The starting design is an antibody Fv modelled against a glyoxalase-like domain-containing protein from Actinomycetes, on a surface of loops and neighbouring strands. All structures and binding effects described here are computed, not measured.

Target: MALRPAQVNIKALDAPAVGRFWAEALGWHAYSPGVTTYVGPAGGLVWPDPVAVCIDVVPVPEPKAEAKNRVHLDLATTSAAHQAELVAQLKTLGATPADVGQGEVPWTVLTDPEGHEFCVCALS

Starting design: VH: QVQLVQSGAEVKKPGASVKVSCKAFGYTSTRYTIHWVRQAPGQGLEWVGWIYFRDGNTNYAQKFQGRVTMTRDTSISTAYMELSRLRSDDTAVYYCARMEDGPWSNGRLEYWGQGTMVTVSS VL: DIQMTQSPSSVSASVGDRVTIACRASQSIGFPVNWYQQRPGKAPQLLIYATSRLQSGVPSRFSGSGSGTDFTLTINSLQPEDFATYYCQQYYESPSTFGGGTKLEIK

Co-folded model of the target and the binder:
Amino acid sequence: MALRPAQVNIKALDAPAVGRFWAEALGWHAYSPGVTTYVGPAGGLVWPDPVAVCIDVVPVPEPKAEAKNRVHLDLATTSAAHQAELVAQLKTLGATPADVGQGEVPWTVLTDPEGHEFCVCALS
Amino acid sequence: QVQLVQSGAEVKKPGASVKVSCKAFGYTSTRYTIHWVRQAPGQGLEWVGWIYFRDGNTNYAQKFQGRVTMTRDTSISTAYMELSRLRSDDTAVYYCARMEDGPWSNGRLEYWGQGTMVTVSS
Amino acid sequence: DIQMTQSPSSVSASVGDRVTIACRASQSIGFPVNWYQQRPGKAPQLLIYATSRLQSGVPSRFSGSGSGTDFTLTINSLQPEDFATYYCQQYYESPSTFGGGTKLEIK
């Protein structure tokens, strides 16, 4: 039996706030019963539910380093127009445009409220 | 297989402090929170706060802020709750309960101690 | 803080009856609701988590449902060991709050 991706672990200074950002961005729920903020689809997820990979936001004492992360999320949209719309929404939630040396590309690079890079692109 | 065993009953006078212990037995890690929940005689459950066992971070209910201190000793797998400036309305059974912190966790208080009766009387 | 309002506060029922206990959150929370059973003189025991998931070892006559602000615990075909007090709990955020409890008594 092969491994299954279950969660993406995101480190944050303010785990509840970063969790709310991702919940709003994805149309998911965030909840913070203890130290970790859990982010997942609105219907509630419990392992081993056959659903998409969820997000755990874990508090850490240190801010994001200035170096570009080696791993980030790529988020899909259905068209260039949809991409523009969702990028605008993400900015109202606290995302910031980022330049990580990508040049002119059809996708948009953003950071979350704590500076973690991610991409928004259109599926062809 | 996790078992939580709490310290014994305490009788205190108003103005004193009490420190209740909660020792974990069995297979354990440090990636969990210990929640403290109290129950006054004939009353419901009231959340006091939690401590994250690995790093000692705490979160207290506003009602107890300034009077409660939660600590832990990782070498003996024991959490503590200390409540100061006791009043008669602090008379209650104090429970510890464990919530796992990890990718399979979902916020459930799965393991409970047997409870510690704290009686505050003159 | 999120308040959990539980009703009824008590209910009398007979073995074999079906009982429904309600819990309402002061704001929409979705699914992070637990239910606990507390027998007299004992610590609470987890019964249901994530609104509808049975804890290991809990009989199938127990079920949970709900979403948003309104949550229910249902016990089908009550057994003698089911006479206890039941609490809901939200774990959407800290402080994690409990409902006021429902005492289920033998009629």

Residues are numbered sequentially along each chain. VH Trp50, Tyr52 and Met99 gather around the target's Pro33–Gly34–Val35 loop, while VH Asp101 hydrogen-bonds to target Thr36 and Tyr38, and VH Trp104 rests on target Ala6 and Trp47. VL Phe31, Pro32 and Tyr91 surround target Tyr31, and VL Arg53 forms a salt bridge with target Asp49.

## Variant 1: VH 100, VL 53

The predicted outcome of VH E100D + VL R53Y is no real change in binding. VH Glu100 only grazes target Tyr38, so shortening it gives up little. VL Tyr53 lies against target Val46 as arginine does but loses the salt bridge, which suggests that the charge pair is dispensable. Neither mutation is kept.

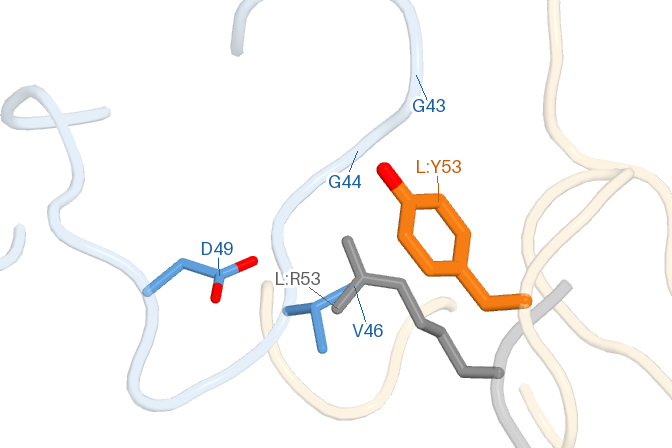
VL R53Y beside target Val46 and Asp49, with the old side chain gray, the new one orange and target residues blue. Only one of the repeated predictions is pictured each time, with dashes for its possible hydrogen bonds; a bond that most other predictions lack is treated as absent in the text.

## Variant 2: VH 33

The model suggests that VH T33H leaves affinity higher than before. In CDR-H1, threonine hardly reaches the target loop, whereas histidine rests on target Gly34 and hydrogen-bonds to the Val35 backbone. Glycine leaves the main chain accessible, which probably suits a flat, polar ring. This variant becomes the running best.

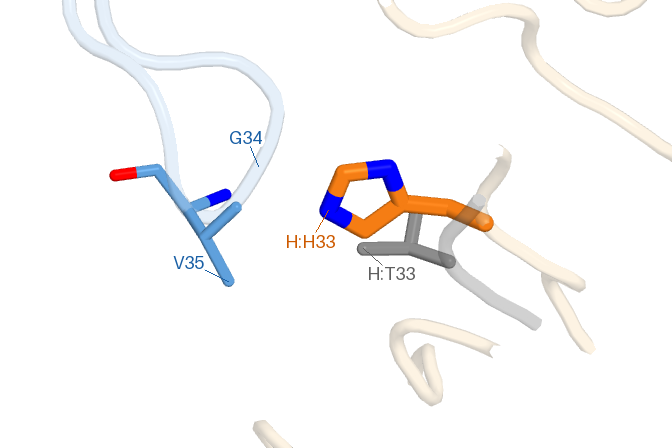
VH T33H beside target Gly34 and Val35.

## Variant 3: VH 33 and 99, VL 53

For VH H33F + VH M99I + VL R53M, the predicted verdict is a severely impaired binder. Phenylalanine has no polar group to reproduce the hydrogen bond of VH His33, and isoleucine brings branching where VH Met99 meets target Pro33. Either could matter, but the variant cannot be placed reliably on the target, so the cause stays open. It is discarded.

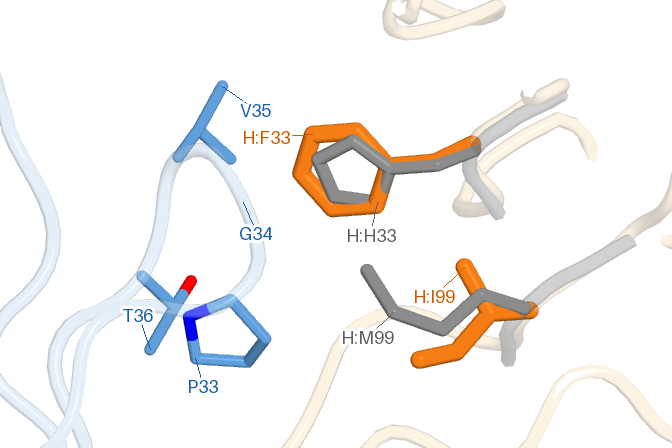
VH H33F + M99I, laid onto the earlier design's pose, beside target Pro33 to Thr36.

## Variant 4: VH 99, VL 91

In predicted binding, VH M99F + VL Y91W underperforms the running best and is dropped. Both new rings retain contact with target Pro33, but VL Trp91 loses the contact that tyrosine makes with target Tyr31. Two larger side chains may fit poorly around one proline, though their effects cannot be separated.

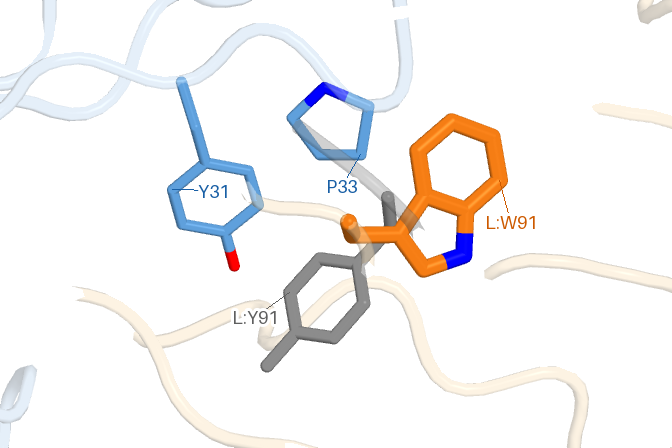
VL Y91W beside target Tyr31 and Pro33.

## Variant 5: VH 50

The computed outcome of VH W50Q is a large loss of binding. The CDR-H2 tryptophan covers target Gly34 and Val35, whereas glutamine bonds to the target Pro33 backbone. VH His33 and Tyr52 lose their hold on the loop, and a new bond from the VH Gly102 backbone to target Tyr31 does not compensate. The indole appears to position the loop for its neighbours, and it stays.

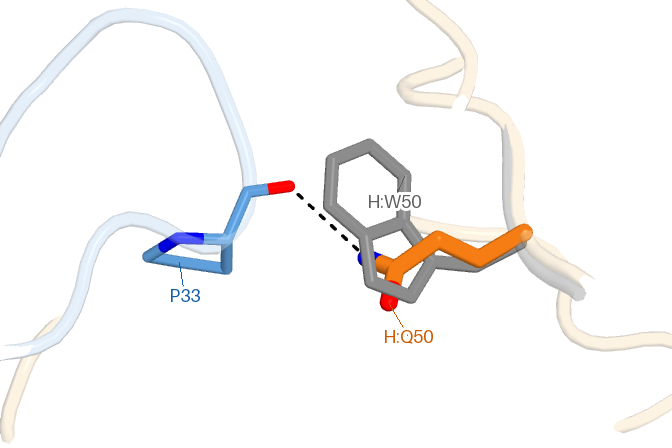
VH W50Q near target Pro33, with the old binder laid onto the new pose.

## Variant 6: VL 91

The model suggests that VL Y91T leaves affinity about where it was. Threonine in CDR-L3 only brushes target Tyr31 and Pro33, against which tyrosine packs. A new main-chain hydrogen bond between VL Gly30 and target Gly43 may offset the loss. The running best is unchanged.

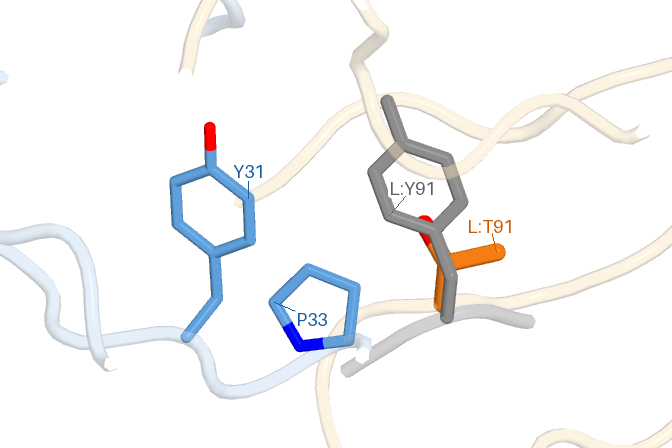
VL Y91T beside target Tyr31 and Pro33.

## Variant 7: VH 50

For VH W50N, the computed verdict is a greatly impaired binder. Asparagine gives up the packing on target Gly34 and Val35 and just skims Pro33. VH His33 loses its hydrogen bond, VH Met99 leaves target Pro33, and VL Phe31 leaves target Gly44. New bonds from VH Ser105 and Gly107 to target Tyr31 seem a poor exchange for a broad aromatic face. Tryptophan is retained.

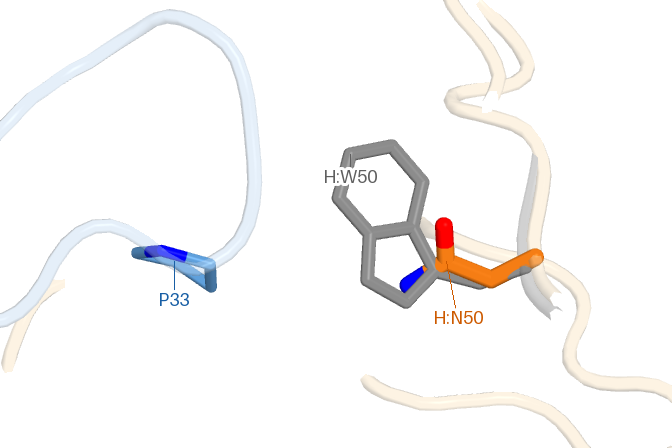
VH W50N near target Pro33, with the old binder superposed on the new pose.

## Variant 8: VH 52, 102 and 106

The modelled binding of VH Y52P + G102R + N106L falls far below that of the running best. Proline removes a ring from target Val35 and constrains CDR-H2, while arginine and leucine replace CDR-H3 residues lightly touching target Tyr38 and Tyr31, respectively. Distortion or crowding is plausible, but no dependable pose emerges to show either. None of the mutations is kept.

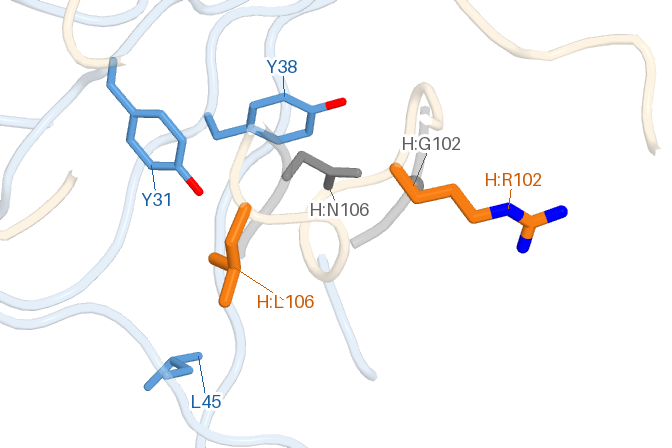
VH G102R + N106L, laid onto the earlier design's pose, near target Tyr31, Tyr38 and Leu45.

## Variant 9: VH 103, VL 53

The expected outcome of VH P103L + VL R53Q is essentially unchanged binding. Leucine extends the proline's contact with target Gln7 to Ala6 and Trp47, and VL Gln53 still lies on target Val46. VL Phe31, however, loses target His29, so gains and losses may cancel. The running best stands.

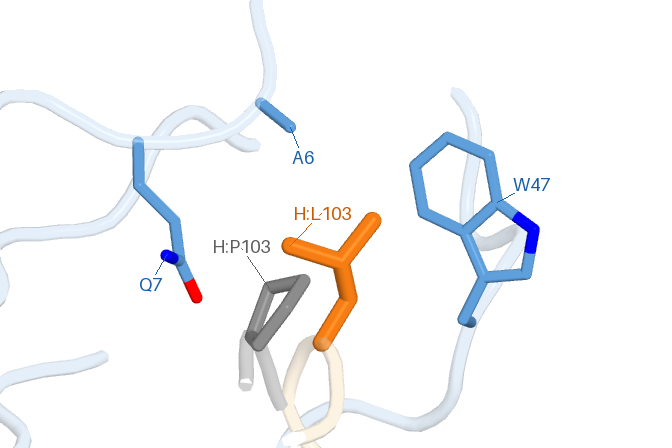
VH P103L beside target Ala6, Gln7 and Trp47.

## Variant 10: VH 107, VL 31

The model suggests that VH G107K + VL F31R leaves affinity lower than before. Lysine gains packing on target Pro33 and Tyr38 and bonds to the latter, but arginine makes only glancing contacts in place of the CDR-L1 ring's spread over target His29, Tyr31, Gly43 and Gly44. Packing also shifts elsewhere. Losing the ring is a plausible cause, though it is not tested alone, and the pair is dropped.

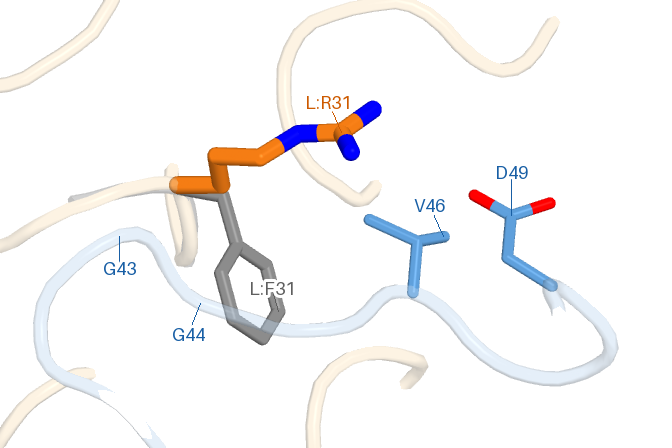
VL F31R near target Gly43, Gly44, Val46 and Asp49, with the old binder laid onto the new pose.

## Variant 11: VH 105, VL 92 and 93

For VH S105F + VL Y92H + VL E93N, the predicted verdict is an equivalent binder. VL His92 keeps the main-chain bond to target Ser32, which needs no particular side chain, and adds a bond to target His29. VH Phe105 and VL Asn93 remain at the fringe, near target Trp47 and Ser32, which may explain the lack of effect. Nothing is carried forward.

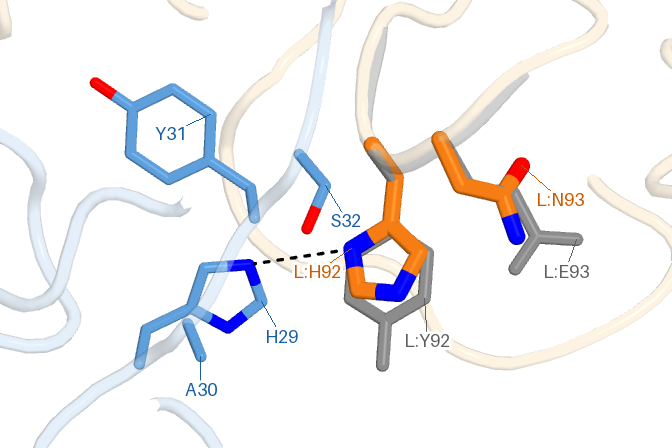
VL Y92H + E93N beside target His29 to Ser32.

## Variant 12: VL 91

The predicted binding of VL Y91F trails the running best, so tyrosine stays. Phenylalanine holds target Pro33 but loses target Tyr31. Also lost are the bonds from VH Asp101 to target Tyr38 and from VL Tyr92 to target Ser32, and VL Phe31's contact with target His29. Since threonine is tolerated, a hydroxyl may matter here, although no hydrogen bond from it to the target accounts for this.

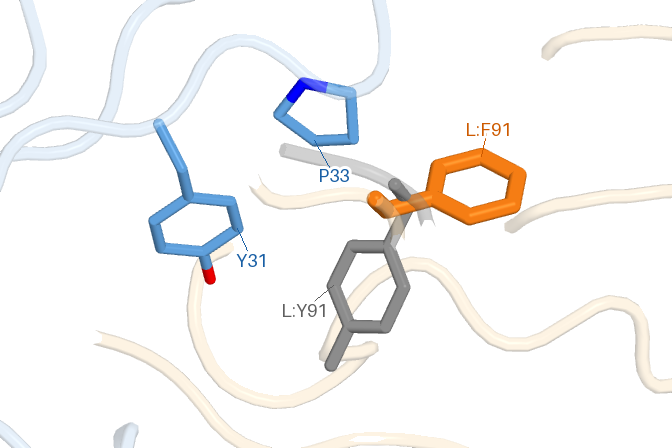
VL Y91F beside target Tyr31 and Pro33.

## Variant 13: VH 57, 99 and 101

The predicted outcome of VH N57V + M99V + D101W is a loss of binding. VH Val57 preserves contact with target Val35, but VH Val99 no longer reaches target Pro33, and VH Trp101 gives up the bond to target Tyr38 without finding another partner. Either loss could be responsible, and the variant is set aside.

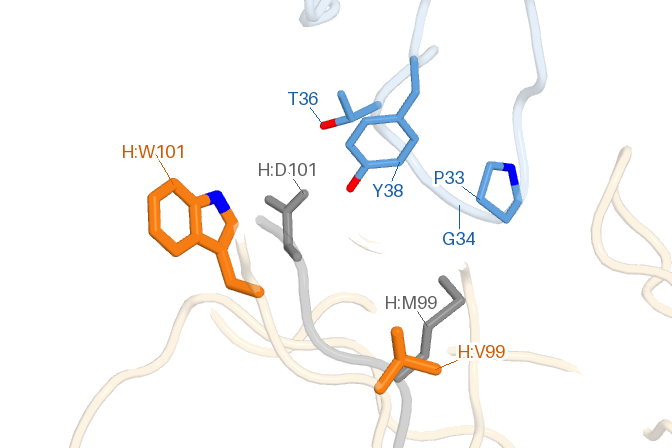
VH M99V + D101W near target Pro33, Gly34, Thr36 and Tyr38.

## Variant 14: VH 33 and 103, VL 32

The model suggests that VH H33Y + VH P103A + VL P32N raises affinity. Tyrosine preserves histidine's packing and hydrogen bond, while VH Ala103 meets target Tyr38 instead of Gln7. VL Pro32 has no stable contact in the running best, but asparagine bonds to target His29 and lies against target Tyr31. VL Tyr92 also gains target His29 and VL Ser94 bonds to the target Pro33 backbone, though VH Tyr52 leaves target Val35. Closer engagement of VL may explain the gain, but no single mutation can be credited. All three enter the running best.

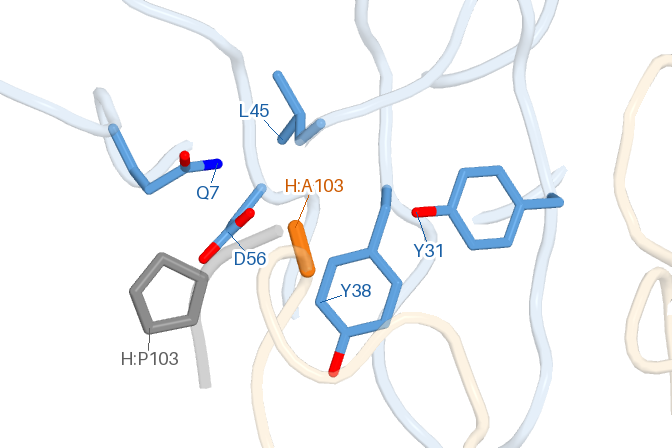
VH P103A among target Gln7, Tyr31, Tyr38, Leu45 and Asp56.

## Variant 15: VH 102, VL 31

For VH G102N + VL F31Y, the computed verdict is an improved binder. VH Asn102 keeps glycine's backbone bond to target Tyr38. The VL ring trades target Tyr31 for Gly43 while retaining His29, Ala42 and Gly44, and VL Arg53 exchanges its salt bridge for a bond to the target Gly43 backbone. A closer fit to this glycine-rich loop may be the reason, although neither mutation is isolated. Both are carried forward.

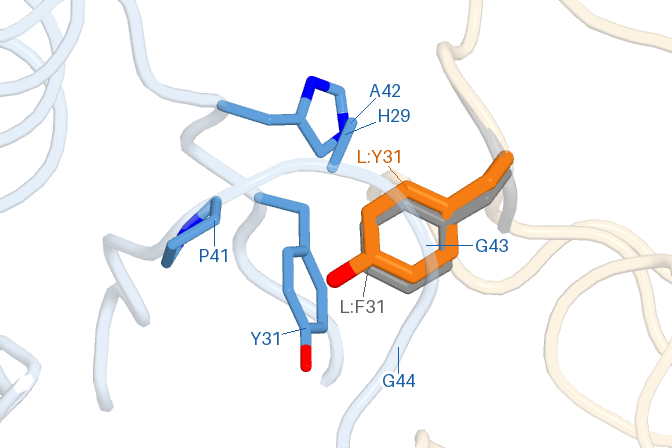
VL F31Y beside target His29, Tyr31 and Pro41 to Gly44.

## Variant 16: VH 101, 104 and 106

In modelled binding, VH D101L + W104V + N106M underperforms the running best. Leucine loses aspartate's bond to target Tyr38. VH Trp104 bonds to target Gln7 and spans Leu45, Val46, Trp47 and Val51, of which valine reaches only Trp47. Methionine replaces a bond to the target Leu45 backbone with packing on Gly44. The loss probably reflects both fewer polar anchors and less buried surface, and the variant is dropped.

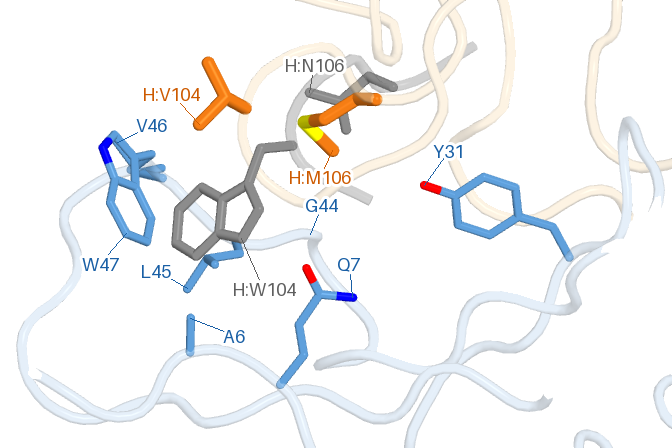
VH W104V + N106M near target Gln7 and Gly44 to Trp47.

## Variant 17: VH 102 and 103, VL 32

The predicted outcome of VH N102G + VH A103P + VL N32A is weaker binding. Both VH positions revert to their starting residues and still contact target Tyr38, with proline adding target Gln7 and Tyr31. VL Ala32 loses asparagine's hold on target His29 and Tyr31, VL Tyr92 leaves target His29, and VH Trp104 trades target Gln7 and Val51 for Ala6. This fits a role for VL Asn32 without isolating it. The mutations are not kept.

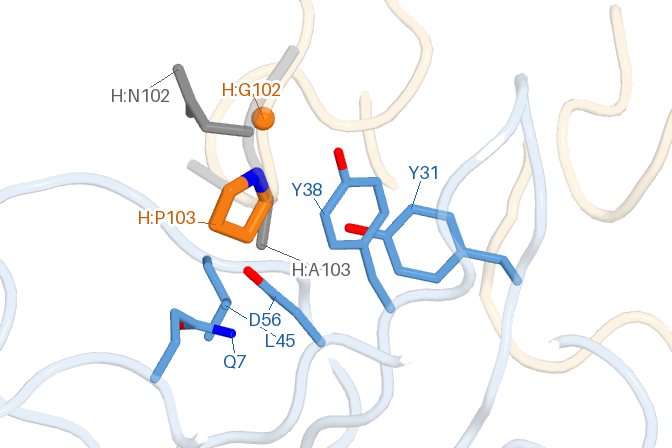
VH N102G + A103P near target Gln7, Tyr31 and Tyr38.

## The resulting design

Variant 15 is the overall best, with a confidently modelled interface and far better predicted binding than the start. It carries VH T33Y + G102N + P103A and VL F31Y + P32N.

Final design: VH: QVQLVQSGAEVKKPGASVKVSCKAFGYTSTRYYIHWVRQAPGQGLEWVGWIYFRDGNTNYAQKFQGRVTMTRDTSISTAYMELSRLRSDDTAVYYCARMEDNAWSNGRLEYWGQGTMVTVSS VL: DIQMTQSPSSVSASVGDRVTIACRASQSIGYNVNWYQQRPGKAPQLLIYATSRLQSGVPSRFSGSGSGTDFTLTINSLQPEDFATYYCQQYYESPSTFGGGTKLEIK

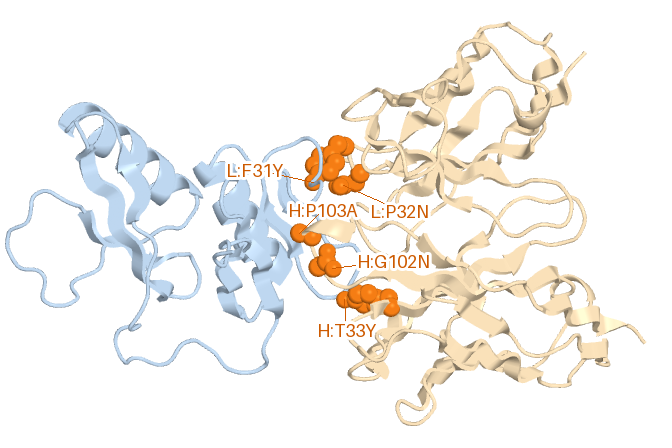
The final complex, with the target pale blue, the binder pale orange and side chains that differ from the start as orange spheres.

At the target's Pro33–Val35 loop, the predictions favor tryptophan at VH 50 and a ring that can hydrogen-bond, histidine or tyrosine, at VH 33. Single mutations give the clearest support for these two positions.

Combined mutations suggest the rest: methionine's reach at VH 99, aspartate at VH 101 to bond with target Tyr38, and a large aromatic at VH 104 for the hydrophobic patch around target Trp47. They also favor an aromatic at VL 31 against the target's glycine-rich loop and asparagine at VL 32 facing target His29, accompanied by VH Asn102 and Ala103.

VL 53 appears more permissive, accepting tyrosine or glutamine in the pairs tried. The predictions argue against smaller amides at VH 50, phenylalanine at VL 91, and replacing the polar and aromatic anchors of CDR-H3 together with aliphatic side chains.